Designing a nanobody against a bacterial four helix bundle protein

A helical surface that mixes small hydrophobic patches with charged side chains poses an awkward problem: a binder has to cover the nonpolar atoms without cutting polar groups off from water or a partner. The target here, a bacterial four helix bundle protein, presented such a site across two helices, with alanine, valine and leucine lying among lysines, serines and acidic residues. All structures and outcomes were computed rather than measured, so every effect on binding is a prediction.

Target sequence: MLEVVEDRKALSFEDLEVWQKSFAASIVVHKQSLLFPKMEQYALADQIRRASKSICANIAEGFVKQRMSRAEFKRFLSMALGSANEMLVWLKYCLELKYIDDDLCQSLASEYSSICKMLNVLHTKA

Starting nanobody sequence: EVQLVESGGGLVQAGGSLRLSCVASGITINKYMFAWYRQPPGNERDWVATILTDNPHYADSVKGRFTVSRDNAKNTLYLQMNSLEPEDTATYYCWDYVDAIWGQGTLVTVSS

Predicted structure:
Amino acid sequence: MLEVVEDRKALSFEDLEVWQKSFAASIVVHKQSLLFPKMEQYALADQIRRASKSICANIAEGFVKQRMSRAEFKRFLSMALGSANEMLVWLKYCLELKYIDDDLCQSLASEYSSICKMLNVLHTKA
Amino acid sequence: EVQLVESGGGLVQAGGSLRLSCVASGITINKYMFAWYRQPPGNERDWVATILTDNPHYADSVKGRFTVSRDNAKNTLYLQMNSLEPEDTATYYCWDYVDAIWGQGTLVTVSS
């Protein structure tokens, strides 16, 4: 029953570089957001945790659906891209409100910009 | 339990090179986000470099002279420092963003 197919191993969402980068970034965002003021735990901190994890979830769902529908694959990649761009906005707020330092913001913003570029490439090729 | 231990500091002539090491235990160094900071004598801690996944970033003052890298086999973060200047004199710390832990630091002294 447990058949390991070469295509399935090569096609796991965990093998995708864009997923790996998105996941690593989301862990950093989660940990850093816990340090935000208590009132933000229901607001900006919650928002960035949700947005960062949504990227990962949408990539994974799109990956599964690519075998069945190019349109569905593109739809989930578009949602992931939307969430990645959302993170760029939230990082600007985090920096302006001094919840994160410039070095952290620079690193995270660069990573999410790369993720946006990678998602756009995948979306175009789909 | 996560620990970070820096080493490789010392006295070096201006224009020289040093490689600092930060050995991690309790986590794998290759996965998340780590940074190098430095504290010049009598001053605040300054950011030097960060690496997230395979994506490094550098402070303007060190760009082109310093390189951050990882060695997964040794679970070690490196800072290669070239073209050292007296202004690079500081205690250098590694920082783990996920566990919020500093190493104890290693002193670099650059003489003219």

Residues are numbered sequentially along each chain, without an antibody numbering scheme. At the start, the binder's CDR1 and CDR3 loops lay over target Ala24, Ile27, Val28 and Leu104, CDR2 met the polar patch around target Glu111, and the framework touched target Asp103. In each round, a script applied edits to the running best.

Round 1 combined K31Y in CDR1 with T50L in CDR2. Binder Lys31 had only grazed target Ala24, as Thr50 had target Ser107. The variant was far inferior by the score and could not be placed on the target with confidence, leaving no contacts to show which edit was responsible.

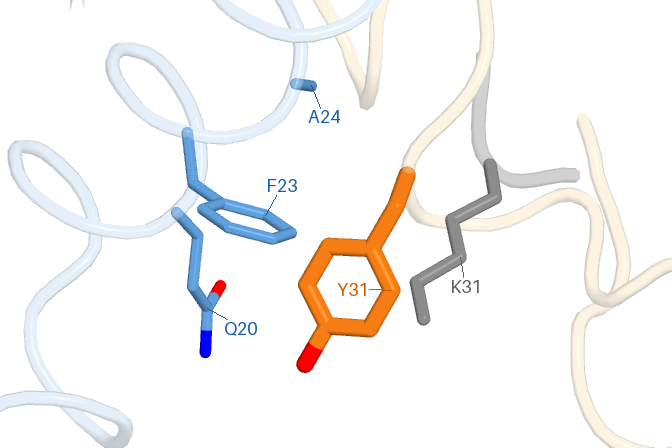
The K31Y edit beside target Gln20, Phe23 and Ala24, with the old side chain gray, the new one orange and target residues blue. Each close-up shows one of several predicted models, with close polar atoms joined by dashes; the text goes by what most predictions agree on, which may be fewer bonds.

Round 2 tried M33F and T53S. Binder Met33, in CDR1, had rested against target Val28, Leu104 and Ser107, while Thr53, in CDR2, had hydrogen bonded to target Lys21 and Glu111. The pair was predicted to be severely damaging. No reliable binding arrangement emerged; possibly a rigid ring fitted poorly where flexible methionine had been.

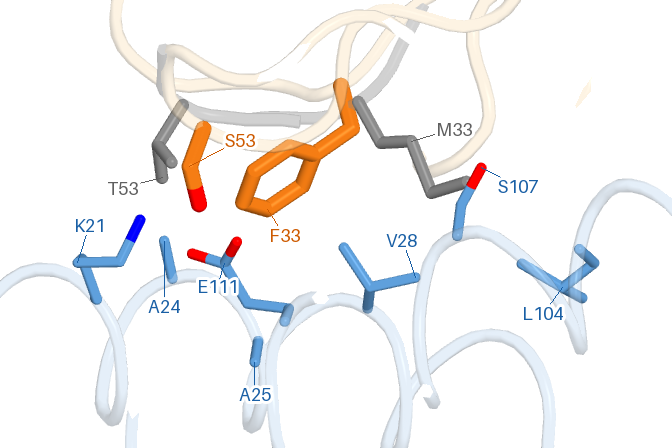
M33F and T53S laid onto the earlier design's pose, near target Lys21, Val28, Leu104 and Glu111.

In round 3, H57R replaced a CDR2 histidine that touched target Ser107 and hydrogen bonded to Ser110, and V98A shortened a CDR3 valine lying against target Ile27 and Lys31. The modelled interaction got much weaker, and the binder's position became uncertain. Losing the valine's methyl groups may have removed useful packing.

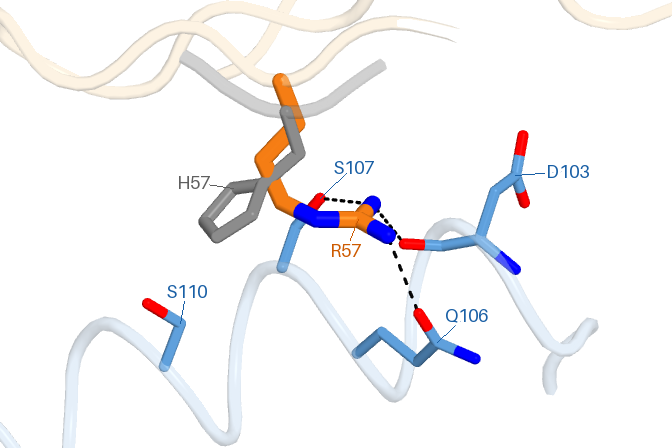
H57R with target Asp103, Gln106, Ser107 and Ser110.

Round 4 paired D54E with Y97W. Binder Asp54, in CDR2, had formed a salt bridge with target Lys21 near the like charge of Glu17. Tyr97, in CDR3, had hydrogen bonded to target Asp103 and touched Leu104. The variant underperformed heavily in silico, with no dependable complex. Both side chains grew, so crowding was one possible cause.

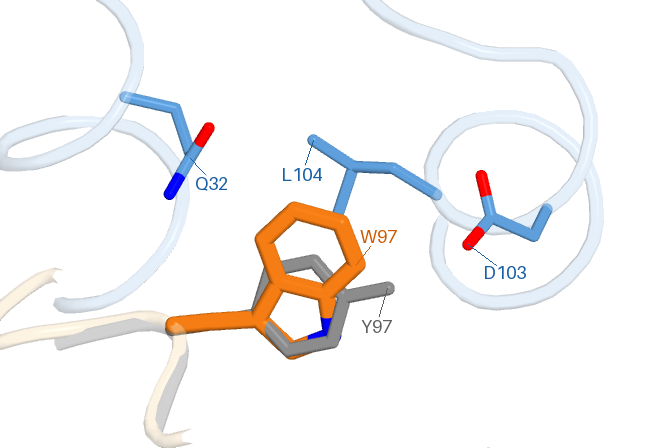
Y97W laid onto the earlier design's pose, near target Gln32, Asp103 and Leu104.

Round 5 made M33V and V98A, shrinking the binder methionine on target Val28, Leu104 and Ser107 and the binder valine on target Ile27 and Lys31. This was predicted to be highly damaging. The model settled on no convincing placement, perhaps because the shorter side chains could no longer reach the hydrophobic surface.

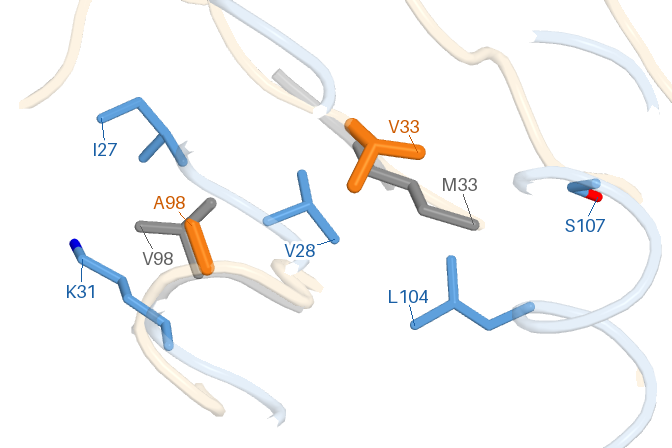
M33V and V98A with target Ile27, Val28, Lys31 and Leu104.

Round 6 brought T53S and D54N to CDR2, where the threonine had hydrogen bonded to target Lys21 and Glu111 and the aspartate had paired with the same lysine. By the score, the result was far inferior. Its contacts could not be trusted, although neutralizing the aspartate would be expected to cost the salt bridge.

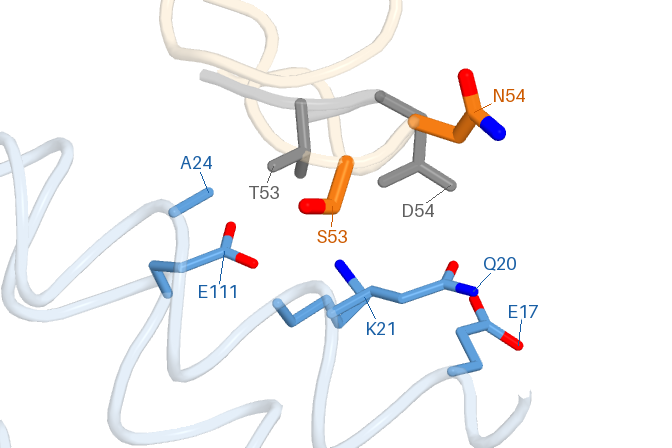
T53S and D54N with target Glu17, Lys21 and Glu111.

Round 7, still on the starting design, joined K31Y and H57R. Binder Lys31 had scarcely reached target Ala24, and His57 had contacted target Ser107 and Ser110. This combination outperformed the start in silico and became the running best. Binder Tyr31 packed against target Gln20, Phe23 and Ala24, and Arg57 lay along target Gln106, Ser107 and Ser110, although binder Tyr32 lost its contacts with target Ala24 and Ile27. The new ring probably covered the helix better than lysine had. Since both edits had appeared in losing pairs, suspicion shifted to their earlier partners, T50L and V98A.

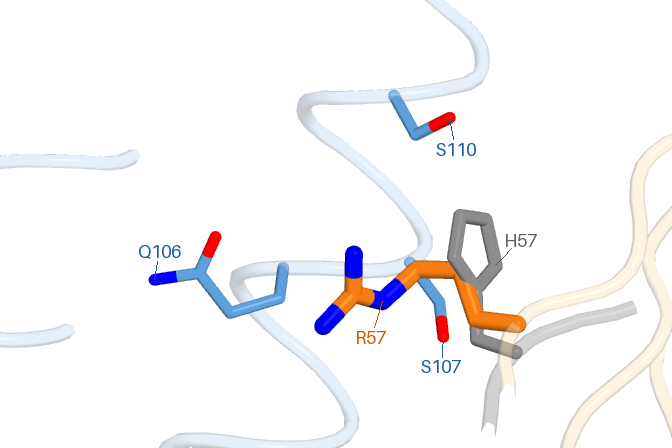
H57R with target Gln106, Ser107 and Ser110.

Round 8 introduced M33F and A100M. Binder Met33 had touched target Val28 and Leu104, whereas Ala100, in CDR3, had no consistent contact. The modelled interaction got far weaker. Binder Phe33 kept target Val28 but traded Leu104 for Ala24, Ala25 and Leu108, and Met100 brushed target Gln32 and Leu35. Binder Tyr31 and Leu52 both lost target Ala24, suggesting that the ring displaced its neighbours.

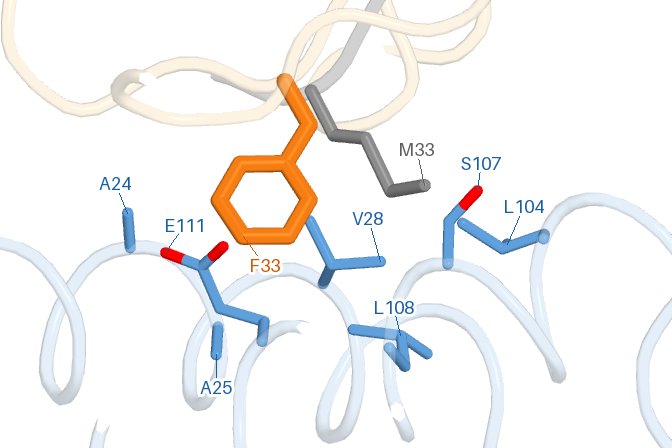
M33F with target Ala24, Ala25, Val28, Leu104 and Leu108.

Round 9 tested T50L with T53S. Binder Thr50 had been sitting against target Ser107, and Thr53 had bridged target Lys21 and Glu111. The variant badly underperformed the running best in silico and had no clear binding mode. Leucine may have been too bulky and nonpolar beside the target serine, which would also fit round 1.

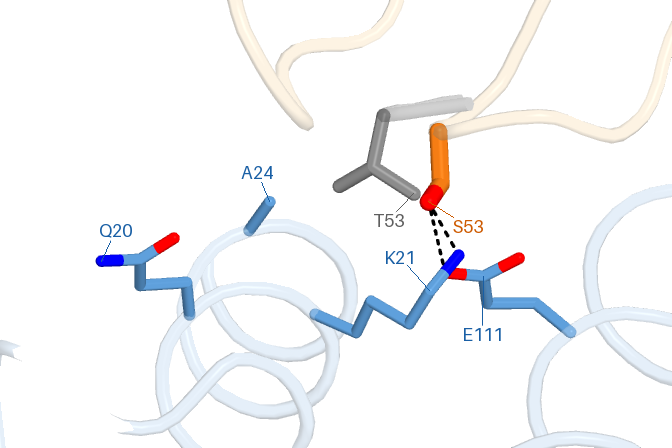
T53S with target Gln20, Lys21, Ala24 and Glu111.

Round 10 combined T53S, at that same bridge between target Lys21 and Glu111, with A100M, at the unengaged CDR3 alanine. The pair was predicted to be advantageous, and both edits were carried forward. Binder Ser53 kept only the hydrogen bond to target Glu111, while Met100 settled against target Lys31, Gln32 and Leu35. The added packing plausibly drove the gain, though neither edit was tested alone.

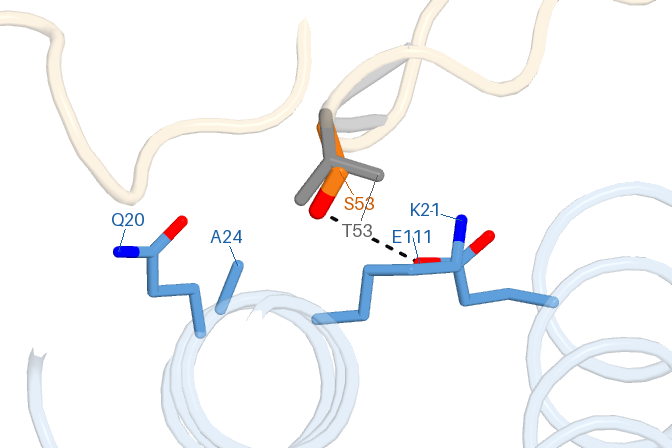
T53S beside target Lys21 and Glu111.

In round 11 the edits were M33F and L52T. Binder Met33 had covered target Val28 and Leu104, and Leu52, in CDR2, had covered target Ala24, Ala25 and Glu111. The design was inferior by the score. Binder Phe33 touched target Ala25, Val28, Leu108 and Glu111, and Thr52 hydrogen bonded to that glutamate. Binder Tyr31 shifted from target Phe23 and Ala24 to Glu17 and Lys21, probably a poorer setting for a ring.

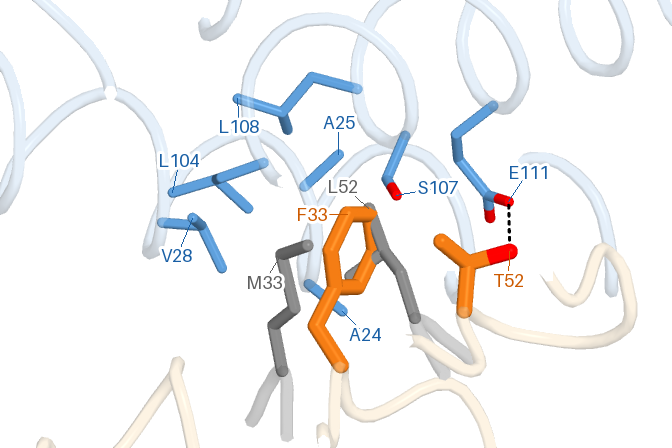
M33F and L52T with target Ala24, Ala25, Val28, Leu104 and Glu111.

Round 12 altered CDR3 with V98A and D99N. Binder Val98 had leaned on target Ile27 and Lys31, while Asp99 had no regular partner on the target. The edits were predicted to be very damaging and yielded no credible complex. As in earlier pairs containing V98A, lost packing was a likely cause.

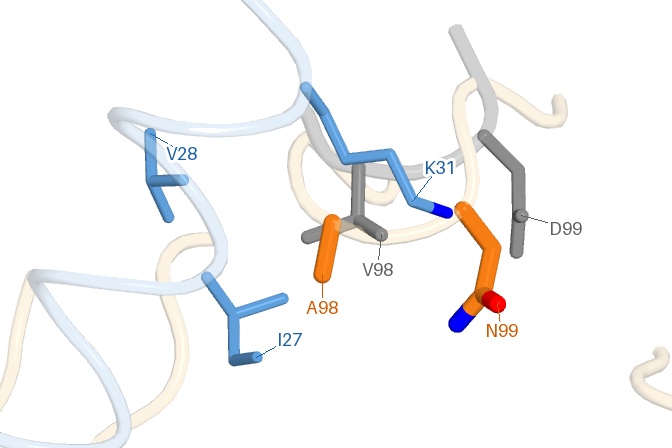
V98A and D99N with target Ile27, Val28 and Lys31.

Round 13 exchanged rings for branched chains through Y31L and Y97I. Binder Tyr31 had covered target Gln20, Phe23 and Ala24; Tyr97 had touched target Leu104 and made a backbone hydrogen bond to Gln32. The modelled interaction weakened sharply, with no trustworthy placement. Flat aromatic surfaces may have mattered at either position or both.

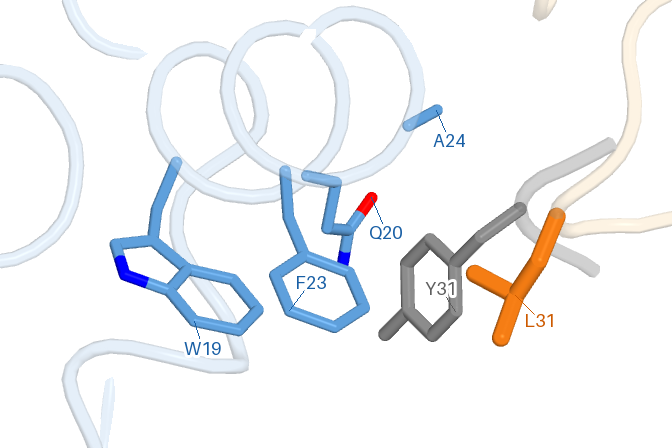
Y31L with target Trp19, Gln20, Phe23 and Ala24.

Round 14 used Y31I and N55R, replacing the binder ring on target Gln20, Phe23 and Ala24 and a CDR2 asparagine hydrogen bonded to target Ser110 and Glu111. The variant was far inferior by the score. Binder Arg55 formed a salt bridge with target Glu111 and hydrogen bonds to Ser110 and Ser114, but approached the positive target Lys21. Binder Ile31 made no lasting contact. Lost packing and charge repulsion may have outweighed the new polar bonds.

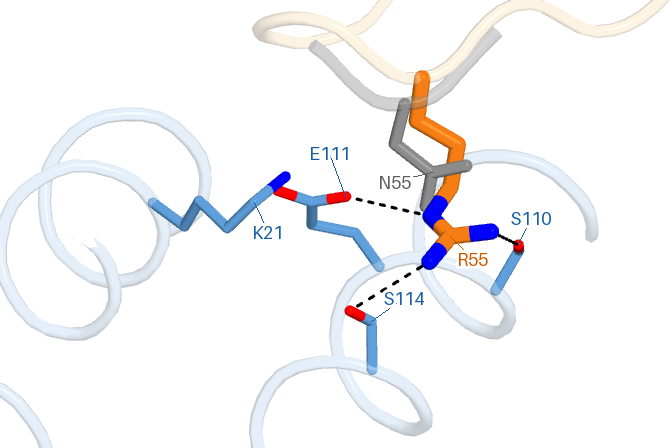
N55R with target Lys21, Ser110, Glu111 and Ser114.

Round 15 made L52M and S53N. Binder Leu52 had touched target Ala24, Ala25 and Glu111, and Ser53 had hydrogen bonded to the same glutamate. In silico, the design underperformed by a wide margin. Both replacements kept those contacts, with Met52 also reaching target Leu108 and Asn53 target Lys21. However, binder Asp54 lost its salt bridge and Tyr31 left target Phe23, so the longer side chains probably disturbed their surroundings.

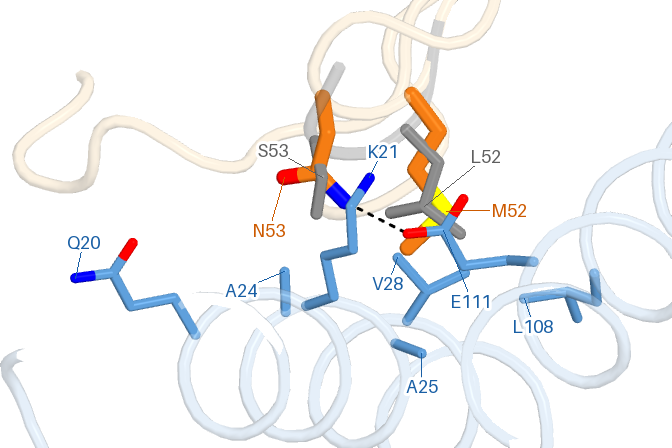
L52M and S53N with target Lys21, Ala24, Ala25, Leu108 and Glu111.

Round 16 put Y97H and M100D into CDR3. Binder Tyr97 had engaged target Gln32 and Leu104, and Met100 had lain against target Lys31, Gln32 and Leu35. The change was predicted to be strongly damaging. Binder His97 touched only target Val28, and Asp100 found no stable partner. A short, charged side chain seemed ill suited to replace methionine's packing, even near a lysine.

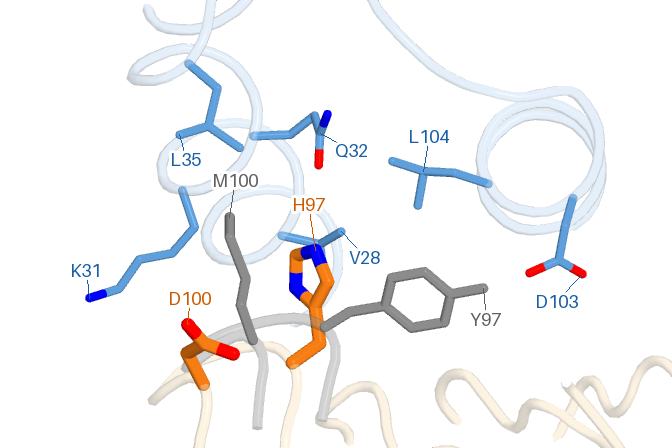
Y97H and M100D with target Val28, Lys31, Gln32, Leu35 and Leu104.

Round 17 applied Y31F and R57N. Binder Tyr31 had rested on target Gln20, Phe23 and Ala24, and Arg57 on target Gln106 and Ser107. The modelled interaction got stronger, making this the running best. Binder Phe31 kept the ring's contacts, Asn57 touched only target Gln106, and binder Tyr97 regained its hydrogen bond to target Asp103. The hydroxyl at binder position 31 appeared dispensable, and the shorter asparagine may have let the interface settle, but the contacts did not separate the edits.

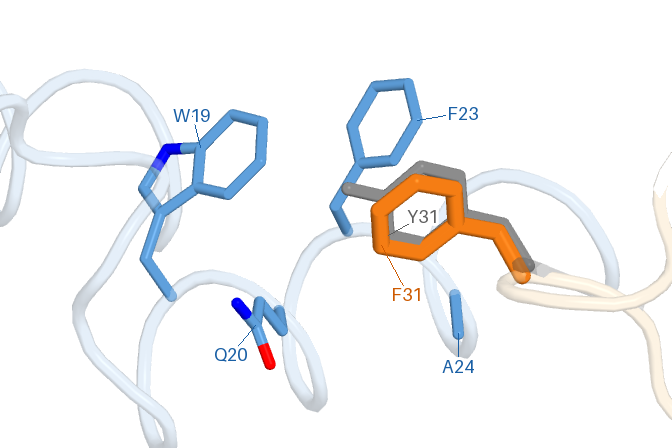
Y31F with target Trp19, Gln20, Phe23 and Ala24.

Round 18 changed CDR1 through M33F and F34L. Binder Met33 had contacted target Val28 and Leu104, while Phe34 had no persistent target contact. The score rated the variant far inferior. Binder Phe33 added target Ser107 and Leu108, but Tyr97 and Met100 both lost target Gln32. The ring may have pushed CDR3 away, or F34L may have altered the nanobody's own packing.

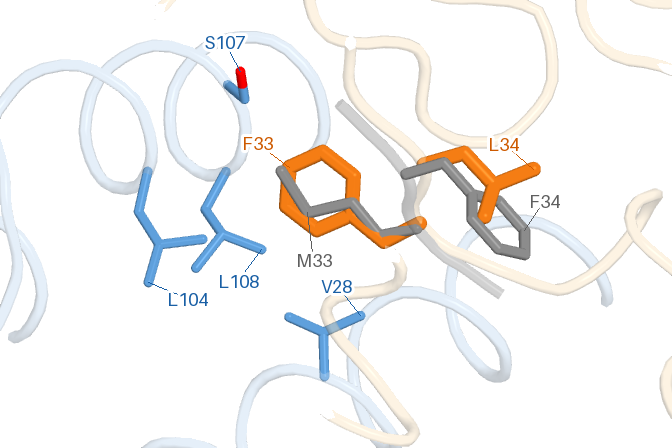
M33F and F34L with target Val28, Leu104, Ser107 and Leu108.

Round 19 combined F31Y, at the binder ring on target Gln20, Phe23 and Ala24, with V98A, at the binder valine on target Ile27 and Lys31. It greatly underperformed in silico, and its binding position was unresolved. Tyrosine had served in earlier running bests, so V98A was the likelier cause.

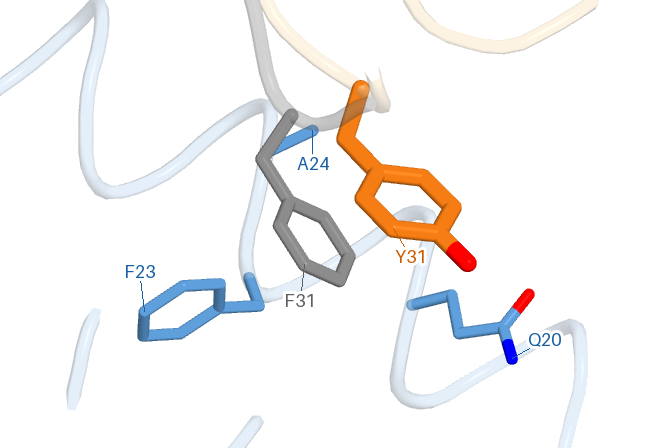
F31Y laid onto the earlier design's pose, near target Gln20, Phe23 and Ala24.

The overall best was the round 17 design, carrying K31F, T53S, H57N and A100M relative to the start. It was far superior to the starting nanobody by the score, and its interface was predicted with confidence.

Final sequence: EVQLVESGGGLVQAGGSLRLSCVASGITINFYMFAWYRQPPGNERDWVATILSDNPNYADSVKGRFTVSRDNAKNTLYLQMNSLEPEDTATYYCWDYVDMIWGQGTLVTVSS

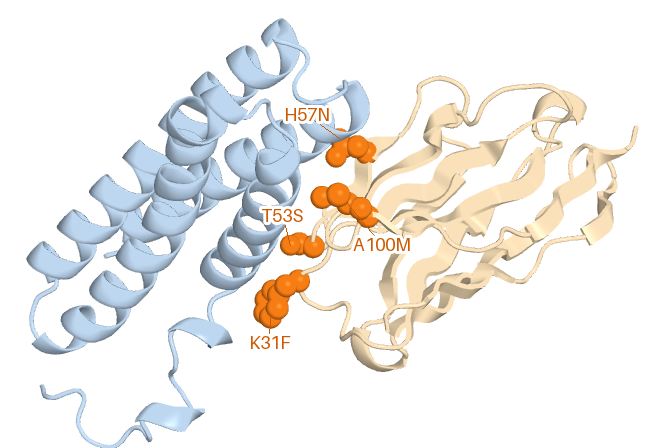
The whole final complex, with the target pale blue, the binder pale orange and side chains that differ from the start as orange spheres.

The predictions favored a binder with closely fitted hydrophobic side chains, although paired edits made each individual preference an inference. Binder position 31 did best with an aromatic ring over target Gln20, Phe23 and Ala24. Flexible methionines suited binder position 33, against target Val28 and Leu104, and position 100, against target Lys31, Gln32 and Leu35. Binder Leu52 covered the target alanines, Tyr97 met target Leu104, and Val98 fitted target Ile27 and Lys31.

Around that core, the predictions favored compact polar residues in CDR2: Thr50 for target Ser107, Ser53 and Asn55 for target Glu111, Asp54 for target Lys21, and Asn57 beside target Gln106. Binder Tyr37, Trp47 and Tyr97 surrounded target Asp103. The changes to avoid in the binder were phenylalanine at 33, alanine at 98 and leucine at 50, which lost in every pairing tried, and, on thinner evidence, branched chains at 31, replacement of Tyr97 or Asp54, and an acid at 100. Extra contacts from a larger side chain were often no advantage when established packing or polar bonds were lost nearby.